# Side-chain replacements in a minibinder against a WXG100 family protein

The target was a WXG100 family type VII secretion target from Micromonospora.

Target sequence: MATPYHADHATLRVAADRVRATHDDLGSELRRVGGAVDELAETWSGAGASKYQDLVRRWRHDVERLLEELHVMAEMLDRSAAGQQDSDEGELTALRRVVDALNPPPEAES

Starting binder sequence: MEELIEFLERWVERFDDSQDDYIREIKREHMKDGKGDPKKKEDLEEILEFLKAIKKRSEKHIKEAIKLLEKIL

Predicted complex (target, then binder):
């Protein structure tokens, strides 16, 4: 009476939830780090402070790219959990496009 | 499904490498401040520990998702 689809759907939903929770947590932490950096800027200046702010800005940018990837992955896992398996190949192609756009190869054309 | 698992594994690698780089650079800036204001040093250490905790927590959660997907495979 139990079906493999039921167990897979529940497992996929938990996996999607964990990916989504990571996405939400990182998004929240971007704001928190930004606030902490703003507070430091009130009392810290000079080349060291500028380098630190640059590092945090680049960190933010990289995390935002990684967040977009997690967002797409969570949606794909949710659709799989809802039984929408007919588009797995199309979704993987879309995911590869996002990854390629966010991580362009350094390779030059011939 | 295997490709979704590989994507998440690669995500963890990129996240881990990226965060290790930033943690190292932030530590280097912290160490350069030899005459640091004690409050500034404390604030920088707090942010550094925060970044380390985010790295560990995010990594753990994505690896748990990977393990769940492997059970289906």
């Amino acid at each position: 009476m139990a079906t493999p689809y039921h167990a897979d759907h529940a497992t996929l939903r938990v996996a999607a939830d964990r990916v989504r929770a990571t996405h939400d947590d990182l998004g929240s932490e971007l704001r928190r780090v930004g606030g902490a950096v703003d507070e430091l800027a009130e009392t810290w200046s000079g080349a060291g402070a500028s380098k630190y702010q640059d590092l945090v800005r680049r960190w933010r940018h990289d995390v935002e790219r990684l967040l977009e990837e997690l967002h797409v992955m969570a949606e794909m896992l949710d659709r799989s959990a809802a039984g929408q398996q007919d588009s797995d190949e199309g979704e993987l192609t879309a995911l590869r496009r996002v990854v390629d756009a966010l991580n362009p190869p350094p390779e030059a054309e011939s | 499904m295997e490709e979704l698992i590989e994507f998440l594994e690669r995500w963890v690698e990129r996240f881990d490498d990226s965060q290790d780089d930033y943690i190292r650079e932030i530590k280097r800036e912290h160490m350069k401040d030899g005459k640091g204001d004690p409050k500034k040093k404390e604030d920088l250490e707090e942010i550094l520990e925060f970044l380390k905790a985010i790295k560990k927590r995010s990594e753990k959660h994505i690896k748990e998702a990977i393990k769940l997907l492997e059970k289906i495979l």

All structures and outcomes described here were computed rather than measured, and real binding may differ.

## The first helix and the middle of the interface

Design 1 changed binder Tyr22 to Gln and was predicted to impair binding severely. The tyrosine had rested against target Arg58, Trp59 and Asp62, hydrogen bonding to Asp62 and the Arg58 backbone. With glutamine, the binder could not be placed reliably. Because glutamine can also form hydrogen bonds, the missing ring was the likelier cause.

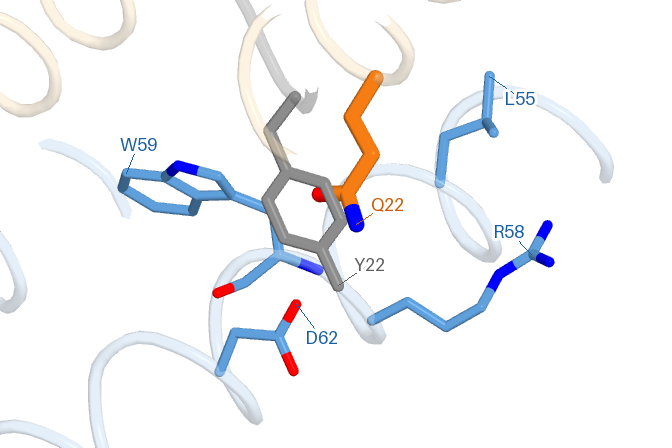
Binder Tyr22 (old side chain, gray) to Gln (new, orange), with target Arg58, Trp59 and Asp62 (blue). Only one of the repeated predictions is pictured each time, with dashes for its possible hydrogen bonds; the discussion ignores those that don't recur across predictions.

In design 2, binder Glu3 to Ile and Leu4 to Val lowered computed binding. Position 3 traded its salt bridge with target Arg96 for packing against Arg96 and Val99. The shorter Val4 kept target Met73 but touched Leu95 instead of Met76. Either exchange could have been responsible.

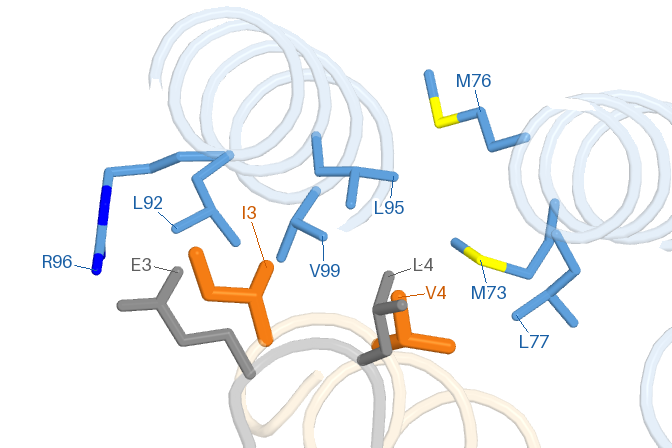
Binder Glu3 to Ile and Leu4 to Val, with target Met73, Met76, Leu95, Arg96 and Val99.

Design 3 combined Leu51 to Ile with Ala65 to Arg on the binder's second helix, and computed binding fell sharply. Leu51 had touched target Trp59, and Ala65 had faced target Ala15. No dependable complex emerged. Arginine may have been too bulky for the alanine's place, although its effect was not isolated.

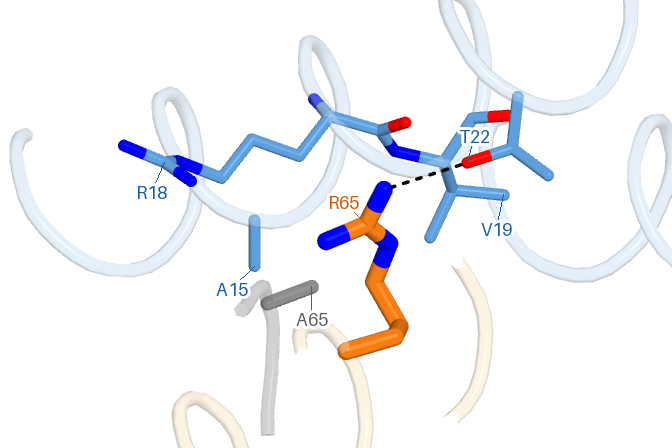
Binder Ala65 to Arg, beside target Ala15, Arg18, Val19 and Thr22.

Binder Ile26 to Val and Glu29 to Lys, in design 4, were predicted to be very harmful. The original residues had contacted target Tyr52 and Lys51, respectively. The variant's placement was uncertain, but valine plausibly covered less of the tyrosine, while lysine would have brought like charges together.

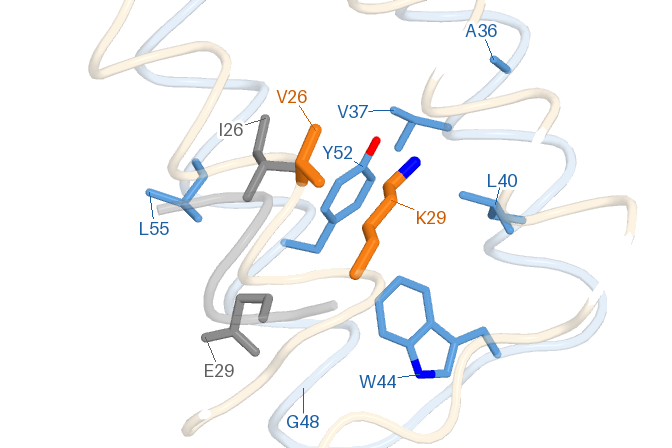
Binder Ile26 to Val and Glu29 to Lys, overlaid on the incumbent's pose near target Trp44, Tyr52 and Leu55.

Design 5, with binder Tyr22 to Glu and Glu25 to Gly, greatly impaired predicted binding. It removed the ring beside target Trp59 and the side chain touching target Leu55, leaving no convincing bound arrangement. Repulsion from target Asp62 and glycine's tendency to loosen helices could both have contributed.

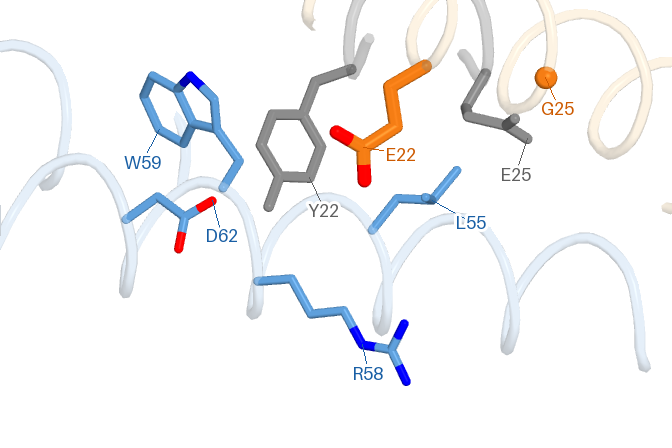
Binder Tyr22 to Glu and Glu25 to Gly, overlaid on the incumbent's pose near target Leu55, Trp59 and Asp62.

In design 6, binder Leu8 to Tyr and Glu25 to Tyr sent computed binding far down. Leu8 had lain against target Met73, and Glu25 against target Leu55. Either ring might have crowded the interface, but without a trustworthy structure this remained conjecture.

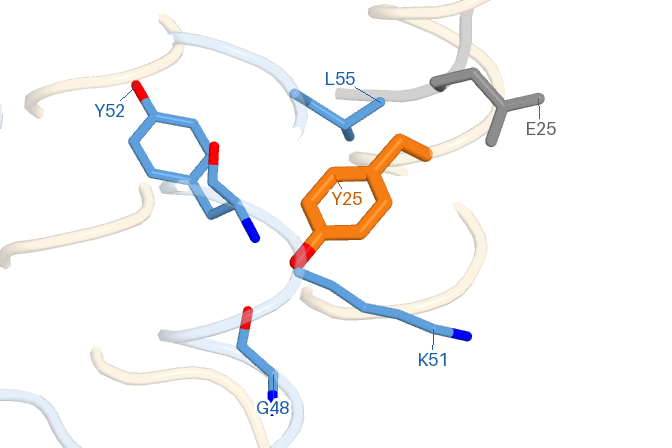
Binder Glu25 to Tyr, overlaid on the incumbent's pose near target Lys51, Tyr52 and Leu55.

## The binder's C-terminus and the target's aromatic residues

Design 7 changed binder Ile72 to Leu and left predicted binding essentially unchanged. Leucine, similar in size and hydrophobicity, met the same target residues, Asp8, Thr11 and Leu12. Elsewhere, the salt bridge from binder Glu3 to target Arg96 disappeared without evident cost. The starting binder remained the incumbent.

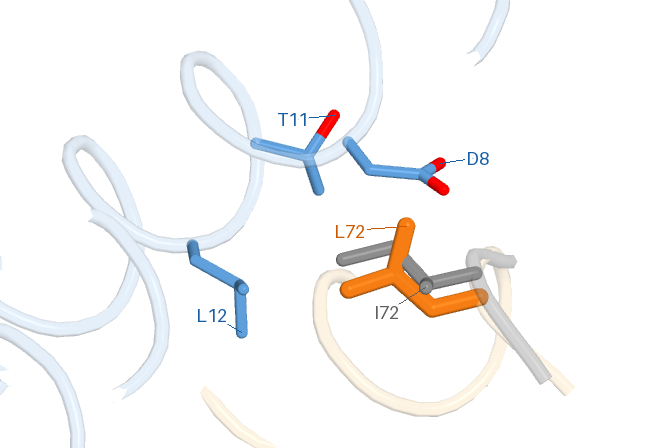
Binder Ile72 to Leu, with target Asp8, Thr11 and Leu12.

Design 8 brought together binder Tyr22 to Phe, Leu51 to Ala and His61 to Arg, and was predicted to improve binding. Phe22 gave up the tyrosine's hydrogen bonds and lay against the hydrophobic target residues Leu55, Val56 and Trp59. Ala51 lost the leucine's contact with Trp59. Whereas His61 had only grazed target Arg18 and Thr22, Arg61 touched target Ala21 and formed a salt bridge with Asp25. The bridge from binder Glu3 was again absent.

Both the nonpolar packing and the new charge pair were plausible sources of the gain, but their shares could not be separated. All three replacements passed into the new incumbent.

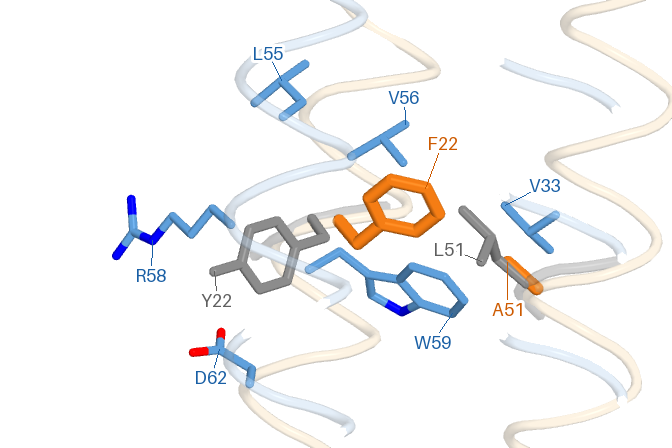
Binder Tyr22 to Phe and Leu51 to Ala, with target Leu55, Val56, Trp59 and Asp62.

With binder Glu29 to Leu and Ile72 to Leu, in design 9, computed binding went up. Glu29 had by then only brushed target Lys51 and Leu55, whereas Leu29 settled against the rings of target Trp44 and Tyr52. Leu72 kept the isoleucine's partners. Since that replacement had been neutral alone, the gain probably came from position 29.

Binder Asp33, Leu44 and Ile47 also gained contacts with target Trp44, Leu40 and Val37, respectively, and binder Lys32 no longer sat near the like charge of target Lys51. Binder Phe22 and Leu44 lost touch with target Val56 and Tyr52, respectively. This design became the incumbent.

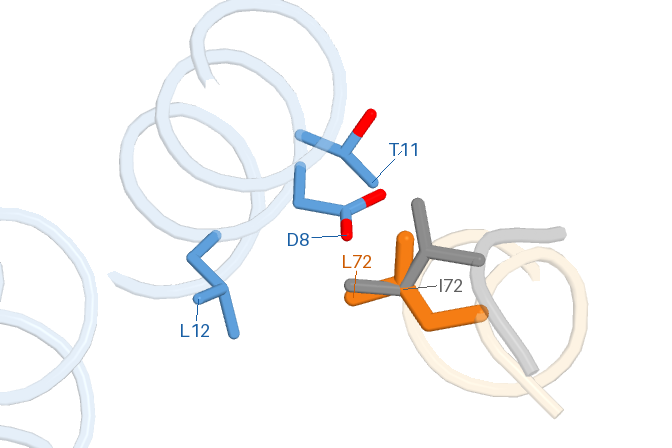
Binder Ile72 to Leu, beside target Asp8, Thr11 and Leu12.

Design 10 paired binder Phe22 to Ala with Phe50 to Glu and was predicted to be highly harmful. Phe22 had covered target Leu55 and Trp59, and Phe50 had touched target Val33. The variant had no well-defined position on the target. This fitted a need for a ring at position 22, although the added charge might also have mattered.

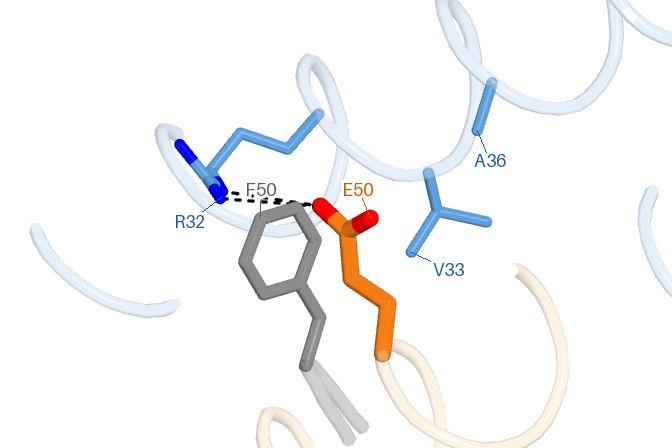
Binder Phe50 to Glu, with target Arg32, Val33 and Ala36.

## The second helix and the region around target Met73

Binder Glu64 to Asp, in design 11, was predicted to be harmless but offered no advantage. The shorter side chain preserved the salt bridge with target Arg18, suggesting that length mattered little while the charge remained. The incumbent kept its glutamate.

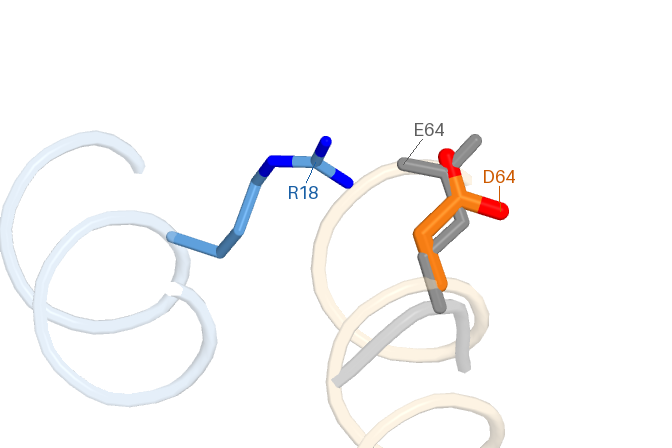
Binder Glu64 to Asp, opposite target Arg18.

Design 12 introduced binder Phe7 to Asp, Leu29 to Ala and Leu69 to Phe, and computed binding dropped steeply. Phe7 had nestled among target Met73, Leu95, Arg96 and Val99; Leu29 had met target Trp44 and Tyr52; and Leu69 had touched target Ala15 and Leu77. No reliable complex was obtained. A charge in largely nonpolar surroundings, lost packing at position 29 and crowding at position 69 were all possible causes.

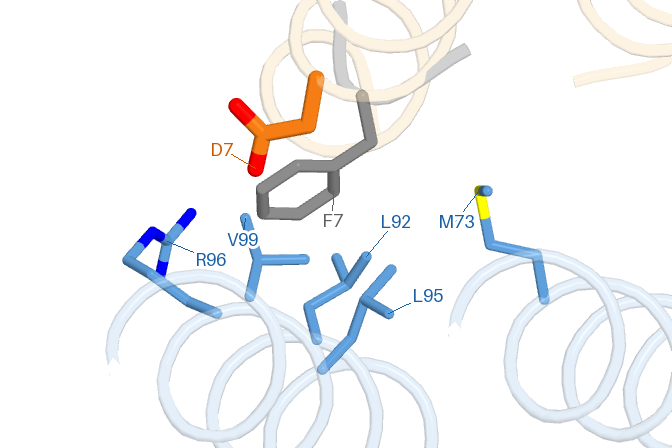
Binder Phe7 to Asp, overlaid on the incumbent's pose near target Met73, Leu95, Arg96 and Val99.

In design 13, binder Phe50 to Gln was predicted to be helpful. Glutamine retained the contact with target Val33. Binder Ile47 and Ile54 gained contacts with target Ala36 and Leu30, respectively, while binder Arg57 lost its salt bridge to target Asp25. A slimmer, more flexible side chain may have let its neighbors pack more closely. The replacement was carried forward in the new incumbent.

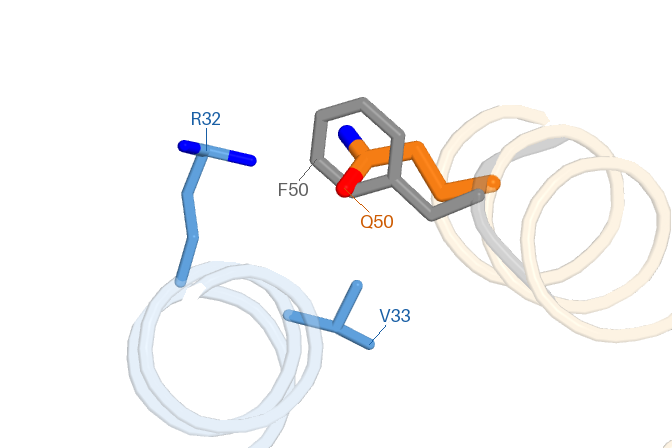
Binder Phe50 to Gln, with target Arg32 and Val33.

Design 14, carrying binder Asp43 to Met and Leu68 to Gln, was predicted to impair binding. Met43 kept target Leu40 and added Glu39, while Gln68 kept target Val14 and Ala15 but lost Arg18. Binder Glu3 also reached target Leu92. A polar amide may have suited the valine and alanine poorly, but neither replacement was examined alone.

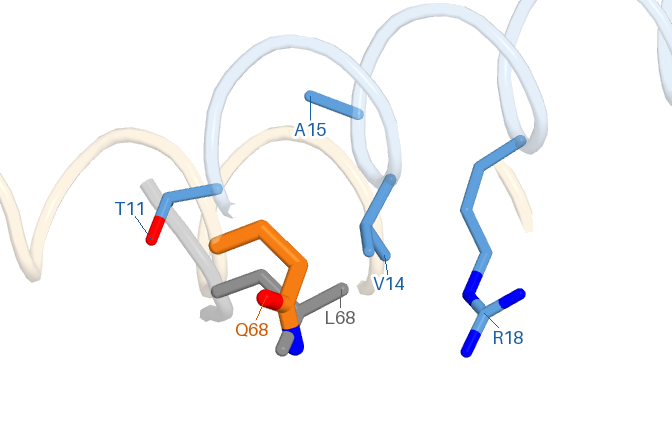
Binder Leu68 to Gln, with target Thr11, Val14, Ala15 and Arg18.

Binder Leu8 to Val, Trp11 to Ile and Asp33 to Ala made up design 15, in which computed binding went down greatly. Trp11 had spanned target Leu26, Leu66, Glu69 and Leu70 and hydrogen bonded to the Leu66 backbone; isoleucine reached only Glu69. Val8 still touched target Met73, but Ala33 lost target Trp44.

Other contacts shifted, with some gains but with binder Phe15, Ile54 and Ile62 parting from target Leu26, Leu30 and Val19, respectively. Removal of the broad indole ring was the most apparent explanation, though not an isolated one.

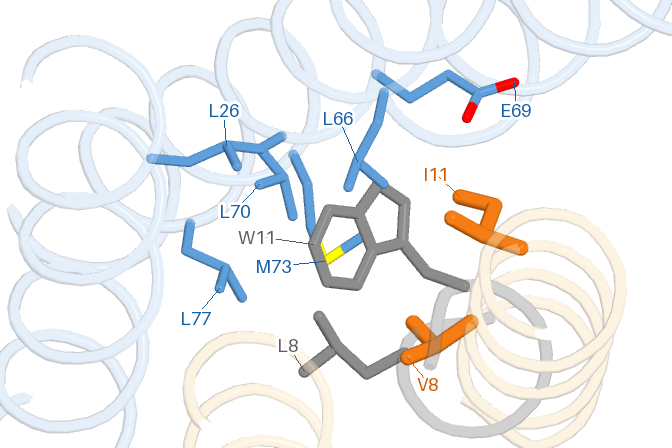
Binder Trp11 to Ile and Leu8 to Val, with target Leu26, Leu66, Glu69, Leu70 and Met73.

## The surfaces around target Trp59, Trp44 and Arg18

Design 16 changed binder Phe22 to Lys, Ile54 to Val and Glu64 to Lys, at a large cost to predicted binding. The incumbent's residues had engaged target Leu55 and Trp59, Glu29 and Leu30, and Arg18, respectively. The variant could not be positioned with confidence. Losing the ring, shortening the isoleucine and turning a salt bridge into a repulsion could each have contributed.

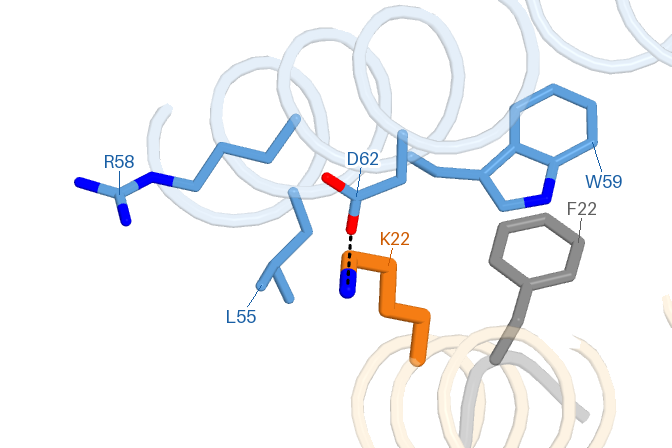
Binder Phe22 to Lys, with target Leu55, Arg58, Trp59 and Asp62.

In design 17, binder Asp16 to Glu and Lys40 to Ile made little difference to computed binding. Neither acid at position 16 engaged the target consistently. Ile40 kept the lysine's contact with target Trp44 and added Leu40, and binder Asp33 reached target Ala47. The extra contacts brought no clear benefit, and the incumbent stood.

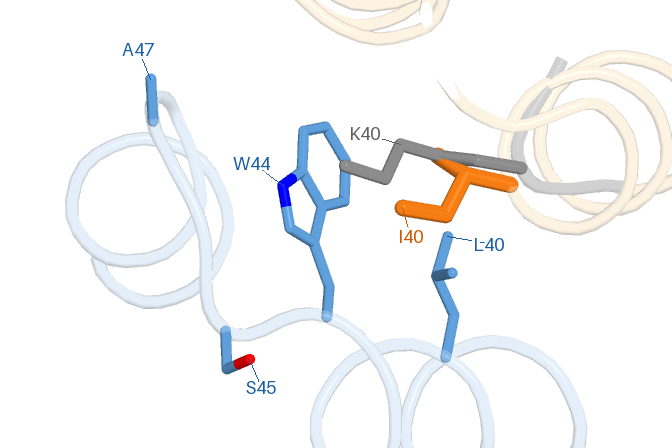
Binder Lys40 to Ile, with target Leu40, Trp44, Ser45 and Ala47.

Design 18, with binder Gln50 to Met and Leu68 to Ile, was predicted to be neutral and was not adopted. Met50 still touched target Val33, consistent with a flexible, unbranched side chain sufficing there. Ile68 kept target Ala15 and Arg18 while exchanging Val14 for Thr11. Elsewhere, binder Glu3 gained target Leu92, and binder Ile26 lost target Tyr52.

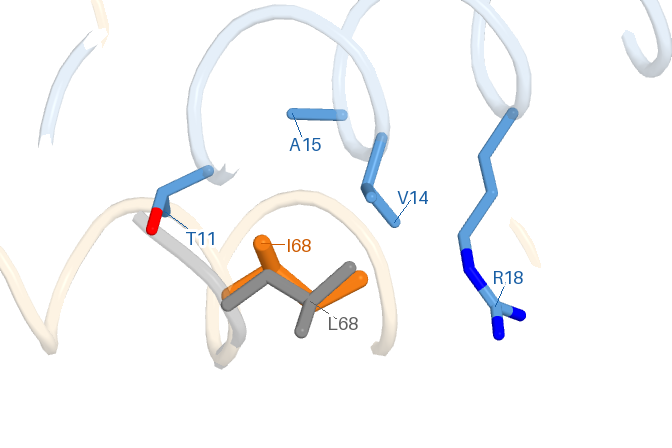
Binder Leu68 to Ile, with target Thr11, Val14, Ala15 and Arg18.

## The interface as a whole

Design 13 was the best overall, with predicted binding far better than at the start and a confidently modelled interface. It carried Tyr22 to Phe, Glu29 to Leu, Phe50 to Gln, Leu51 to Ala, His61 to Arg and Ile72 to Leu.

Final binder sequence: MEELIEFLERWVERFDDSQDDFIREIKRLHMKDGKGDPKKKEDLEEILEQAKAIKKRSEKRIKEAIKLLEKLL

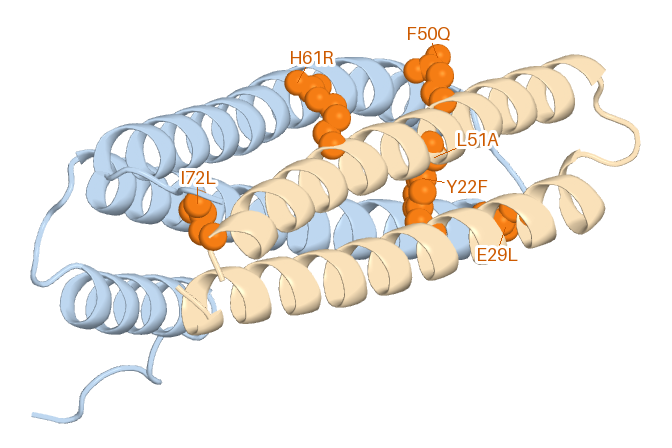
The final complex, with the target pale blue, the binder pale orange and side chains differing from the start as orange spheres.

The predictions favored a binder with an aromatic ring at position 22 against target Leu55 and Trp59, and leucine at 29 against target Trp44 and Tyr52. At binder position 50, beside target Val33, they preferred glutamine to phenylalanine, with methionine apparently tolerated. Evidence from combined replacements also supported keeping binder Trp11 against target Leu26, Leu66 and Leu70, Phe7 and Leu8 against target Met73, and a hydrophobic residue at 68. Favored designs matched charges along the second helix, pairing binder Arg61 with target Asp25 and either acid at 64 with target Arg18.

The predictions most consistently disfavored losing the ring at binder position 22. Less certainly, because these came with other replacements, they argued against lysine at 29 or 64, aspartate at 7, a smaller residue at 11 and a bulky one at 65.